Engineer: What is the target, and where does the binder sit?

Analyst: It is a DUF1311 domain-containing protein from Pseudomonadota, and our nanobody sits on a mostly helical surface. All structures and outcomes here are computed, with no experiment behind them.

Engineer: The target sequence is MSKPIRLSFIAFVLYSPFAFAEPLPKSAKEAGARYAQALGAAETCDGLRVGKMAEALKNEFSGNDLKAFNAQAADVYASWQKVKNCSRPLDPNPCRIMIQLSCQSAVSEIGPEGSAIPHLLEIGGH

The starting nanobody, numbered sequentially rather than by an antibody scheme, is QVQLVESGGGLVQPGGSLRLSCVASGFSISRYAMNWFRQAPGKEREFVAGVVGNRRNTYYADSVKGRFTVSRDDAKNTVYLQMNSLKPEDTGVYYCKRGATPFADGLWGQGTQVTVSS

Is R31K in CDR1 a favourable mutation?

Analyst: Yes, it is predicted to be favourable, and it becomes the baseline. Like arginine, the lysine touches target Ala116 and hydrogen-bonds through its backbone to target Arg34. The unchanged contacts don't explain the gain.

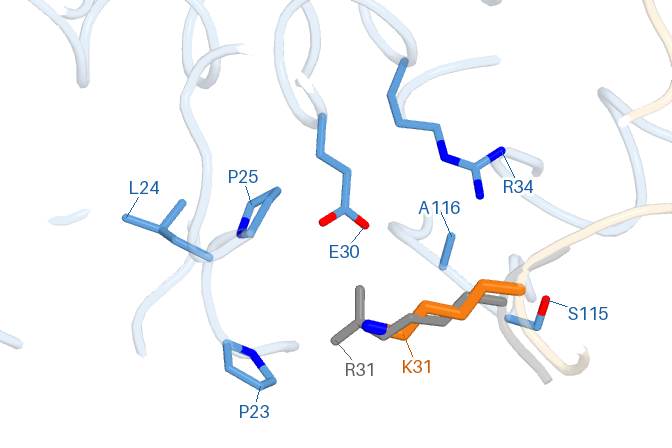
R31K near target Arg34 and Ala116, with the old side chain gray, the new one orange and target residues blue. In every panel, a dashed line is a polar contact in that particular model; a bond that most other predictions lack is treated as absent in the text.

Engineer: Is the N35G/V52S candidate worse than the baseline?

Analyst: Yes, far worse in the prediction. Binder Val52 in CDR2 rests against target Gln104 and Ser105, whereas serine only grazes Ser108. Gly35 gives up a faint contact with target Leu101, and binder Ser30 loses its backbone bond to target Ser115. Both mutations remove bulk, which may loosen the fit.

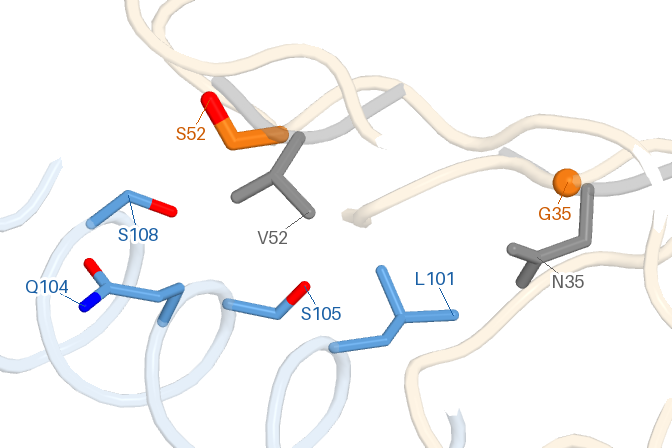
V52S and N35G with target Leu101, Gln104, Ser105 and Ser108.

Engineer: Is K31H/Y32F bad news for binding?

Analyst: Yes, predicted binding suffers. His31 keeps the lysine's contacts and adds a hydrogen bond to the backbone of target Ser115. Phe32, like the tyrosine, only brushes the target. The lost hydroxyl may matter, but these contacts don't account for the decline.

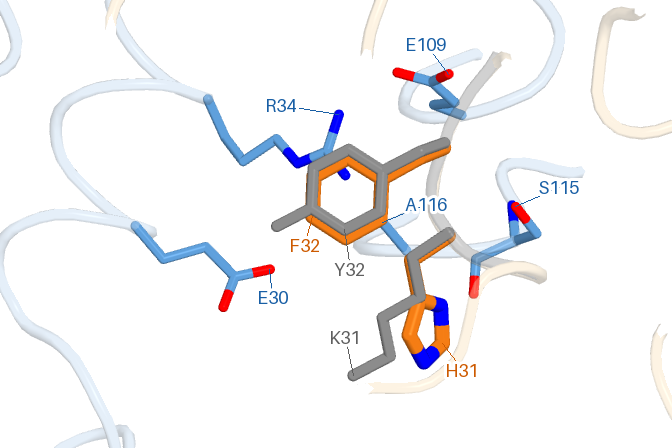
K31H and Y32F with target Glu30, Arg34 and Ser115.

Engineer: How would the binder fare with K31P/G50P?

Analyst: Likely far worse than the baseline, with no reliable placement on the target. Binder Lys31 makes a backbone bond to target Arg34, while Gly50 in CDR2 has no lasting contact. Proline restricts the backbone and lacks an amide hydrogen, so either mutation could distort the binding loops.

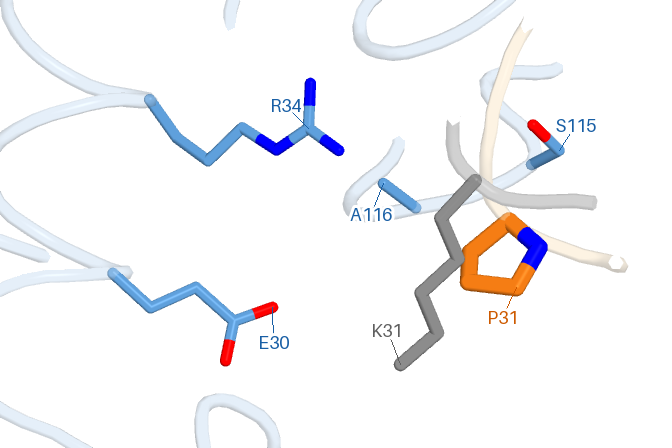
K31P beside target Arg34, Ser115 and Ala116.

Engineer: Does K31N/A100F help?

Analyst: Yes, the prediction improves, and this is the new baseline. Asn31 keeps the earlier contacts and adds a hydrogen bond to target Ser115. In CDR3, Ala100 touches target Leu101, but phenylalanine lies against Ala33, Arg34, Gln37 and Val76. Binder Thr101 also gains target Val83. The ring plausibly covers surface that alanine cannot reach, though either mutation could be responsible.

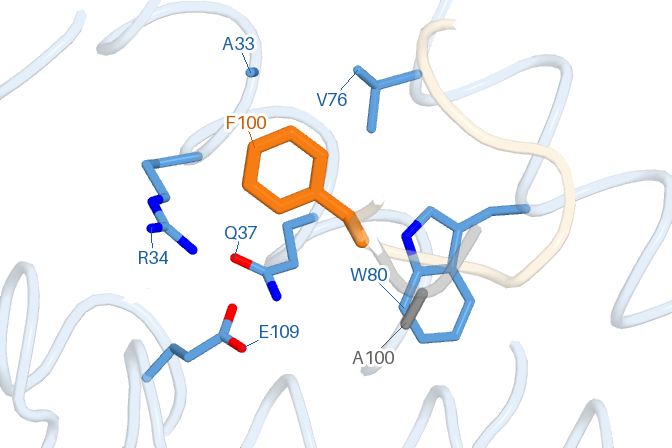
A100F with target Ala33, Arg34, Gln37 and Val76, the old binder laid onto the new pose.

Engineer: Is T101N/P102S in CDR3 a step down?

Analyst: No, the two are predicted to be comparable, so the baseline stays. Asn101 keeps threonine's contacts with target Trp80 and Val83, loses target Ser102 and bonds to Ser79. The serine replacing proline still touches target Met98 and adds hydrogen bonds to its backbone and to target Ser102. Those bonds may merely offset lost rigidity and the cost of shedding water.

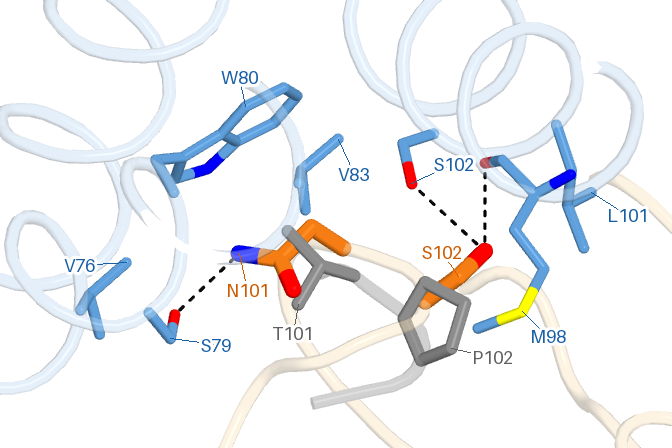
T101N and P102S with target Ser79, Trp80, Met98 and Ser102.

Engineer: Does V52T/N57D in CDR2 hurt?

Analyst: Yes, modelled binding falls. Thr52 keeps target Gln104 but loses Ser105, and Asp57 only skims Gln104, where asparagine sits snugly. Binder Asn31 loses its bond to target Ser115, though contacts appear elsewhere, including binder Tyr32 to target Glu30. Added polarity and charge may suit this patch poorly.

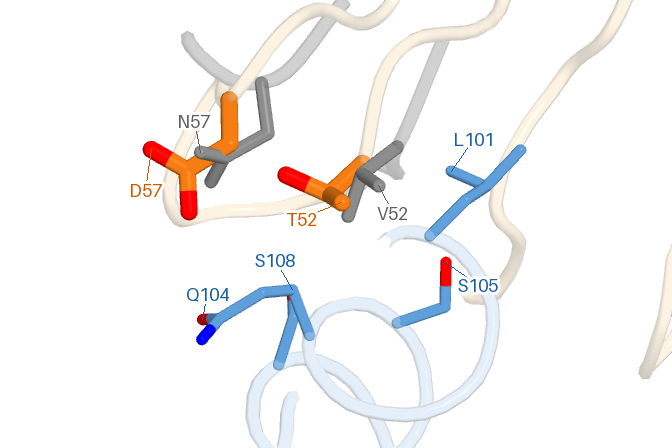
V52T and N57D with target Gln104 and Ser105.

Engineer: Where would N31R/Y59W leave us?

Analyst: Likely far below the baseline. Arg31 trades the bond to target Ser115 for a salt bridge with Glu30. In CDR2, Trp59 keeps target Gln100 and Leu101 but exchanges Ile97 for Gln104, and binder Asp62 no longer rests against target Asn93. The larger ring may displace this edge of the interface, although its effect isn't isolated.

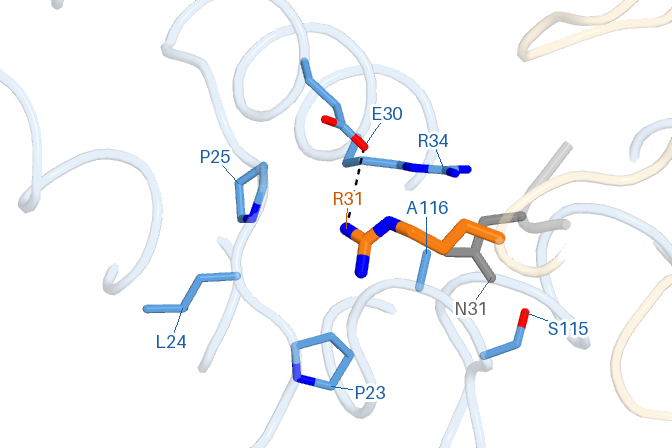
N31R with target Glu30, Arg34 and Ser115.

Engineer: Is G53A in CDR2 an improvement?

Analyst: It is predicted to be neutral, and isn't kept. Glycine has no consistent contact in the baseline, and alanine only brushes target Ser108, Glu109 and Ser115. Binder Phe103 picks up target Cys86. There seems to be room for a methyl group, but little reward.

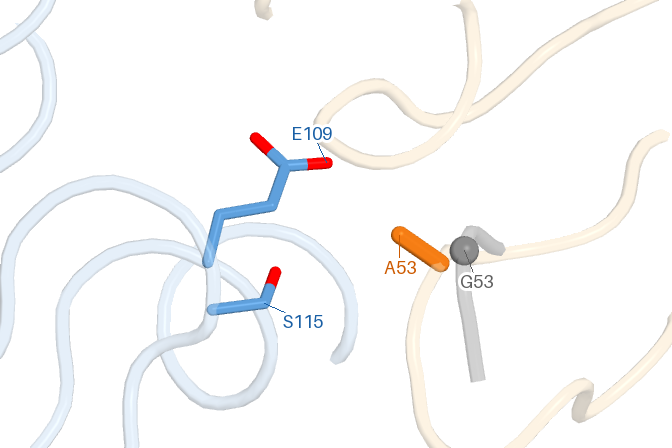
G53A near target Glu109 and Ser115.

Engineer: Does F100Y/G106D in CDR3 fall short of the baseline?

Analyst: No, it is predicted to be better, and becomes the baseline. Tyr100 retains target Ala33, Arg34 and Val76 but drops Gln37, while binder Thr101 gains target Ser79. Neither glycine nor aspartate at binder position 106 holds a contact. A change in loop shape is possible, but the contacts leave the gain largely unexplained.

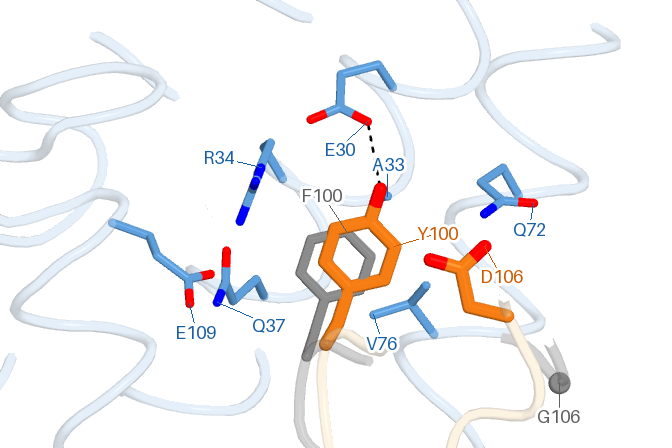
F100Y and G106D with target Ala33, Arg34, Gln37 and Val76.

Engineer: Is Y59T/P102L bad news?

Analyst: Yes, predicted binding drops sharply. Binder Tyr59 spans target Ile97, Gln100 and Leu101, whereas threonine reaches only Leu101. Leu102 keeps proline's contacts with target Met98 and Leu101 and adds a backbone bond to target Ser102. Binder Phe47 loses target Met98, and binder Val52 loses Ser105. Reduced cover of this hydrophobic patch is a plausible cause.

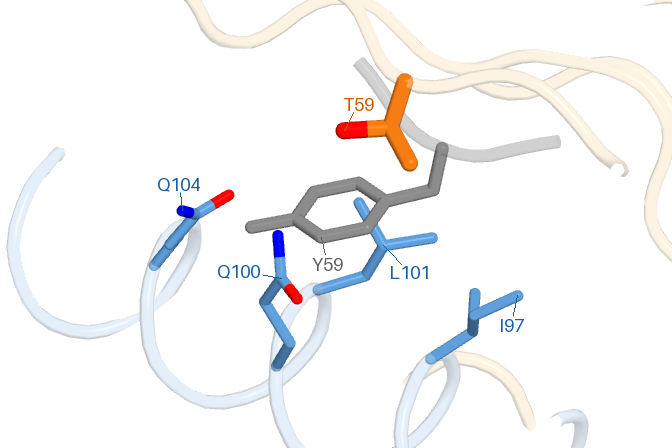
Y59T with target Ile97, Gln100 and Leu101.

Engineer: How would Y32D fare?

Analyst: Likely far worse. In this baseline, binder Tyr32 hydrogen-bonds to target Glu30. Aspartate instead forms a salt bridge with target Arg34 but sits close to the negative Glu109, and binder Ser30 loses its bond to target Ser115. The lost ring and hydroxyl, along with repulsion, probably outweigh the bridge.

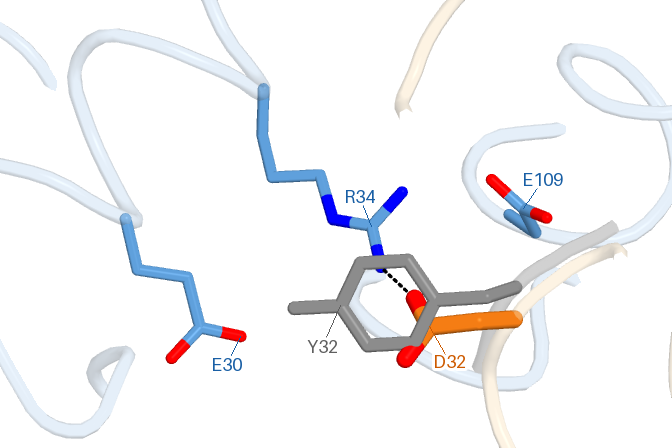
Y32D among target Glu30, Arg34 and Glu109.

Engineer: Is Y32L favourable?

Analyst: No, it is predicted to be strongly unfavourable. Leucine cannot bond to target Glu30 and only grazes Arg34 and Glu109. Binder Ser30 again loses target Ser115, though binder Tyr59 gains a bond to target Gln104. Since leucine is uncharged, repulsion is unlikely to be the whole story here; tyrosine's shape and hydroxyl seem to matter.

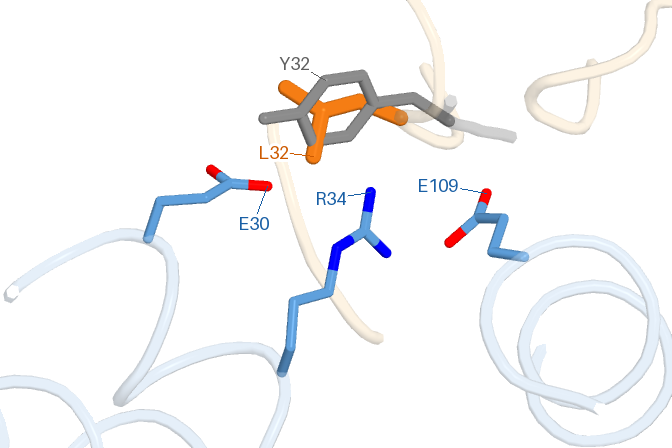
Y32L among target Glu30, Arg34 and Glu109.

Engineer: Is S30F/A33Y in CDR1 worse than the baseline?

Analyst: Yes, far worse, and the prediction yields no dependable binding arrangement. Binder Ser30 and Ala33 make backbone bonds to target Ser115 and Glu109, respectively. Large rings may prevent that close approach, though one alone might be responsible.

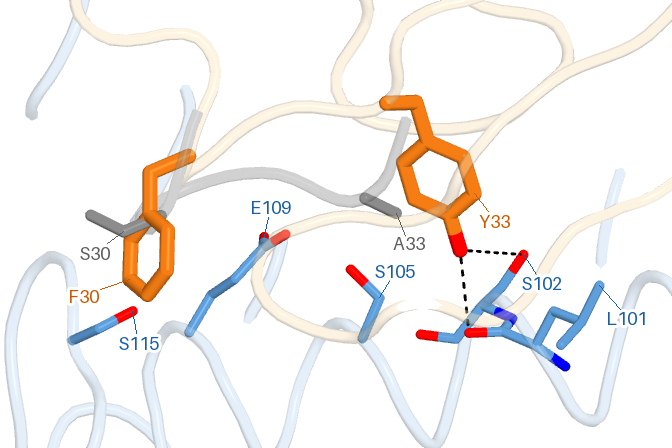
A33Y and S30F with target Ser105, Glu109 and Ser115.

Engineer: Does Y100R/F103L in CDR3 hurt?

Analyst: Yes, computed binding suffers greatly. Arg100 forms a salt bridge with target Glu30, but loses Val76 and lies near the positive Arg34. Leu103 keeps target Lys82 and Val83 but loses phenylalanine's contacts with Ser79 and Met98. Both repulsion and lost aromatic surface could contribute.

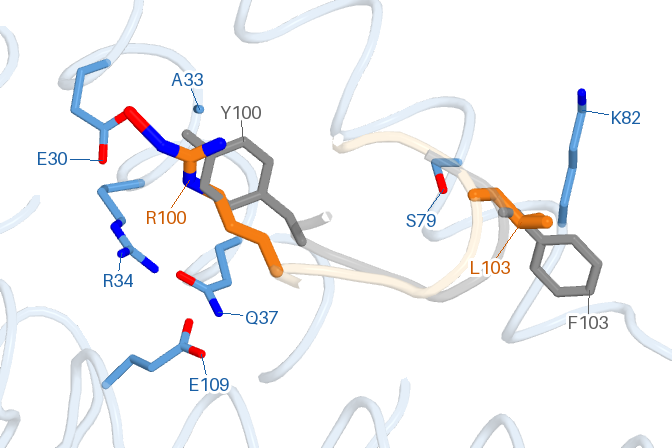
Y100R and F103L with target Glu30, Arg34, Ser79 and Lys82.

Engineer: Which design is best overall?

Analyst: The one carrying R31N/A100Y/G106D relative to the start. It is predicted to bind far better, with a confidently modelled interface. Its sequence is QVQLVESGGGLVQPGGSLRLSCVASGFSISNYAMNWFRQAPGKEREFVAGVVGNRRNTYYADSVKGRFTVSRDDAKNTVYLQMNSLKPEDTGVYYCKRGYTPFADDLWGQGTQVTVSS

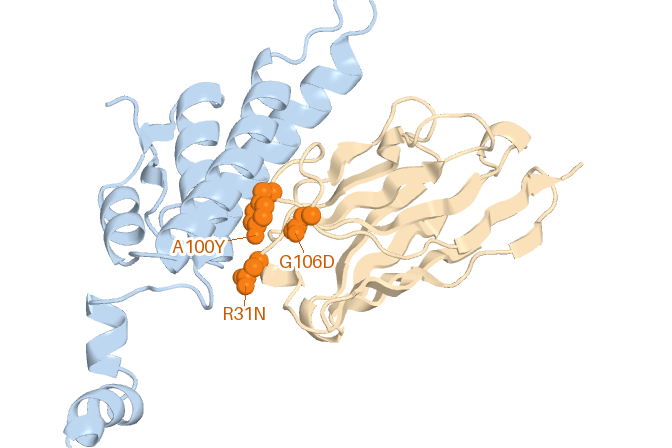
The final complex, with the target pale blue, the binder pale orange and side chains differing from the start as orange spheres.

Engineer: So what does this target want from a binder?

Analyst: The predictions favour aromatic cover of its helices: binder Tyr100 against target Ala33, Arg34 and Val76, Phe103 against Val83 and Met98, and Phe47 and Tyr59 over Ile97 and Leu101. They also favour a compact, nonpolar Val52 by target Gln104 and Ser105.

In CDR1, they favour small residues at 30 and 33 making backbone bonds, Asn31 bonding to target Ser115, and especially Tyr32 reaching target Glu30. Binder positions 101 and 102 tolerate a pair of modest polar replacements, and 53 accepts alanine.

The predictions argue against bulk at 30 and 33, prolines at 31 and 50, and replacing Tyr59, though those changes all come in pairs. They also discourage chasing charge pairs around target Glu30 and Arg34, since every candidate that adds a salt bridge there fares far worse.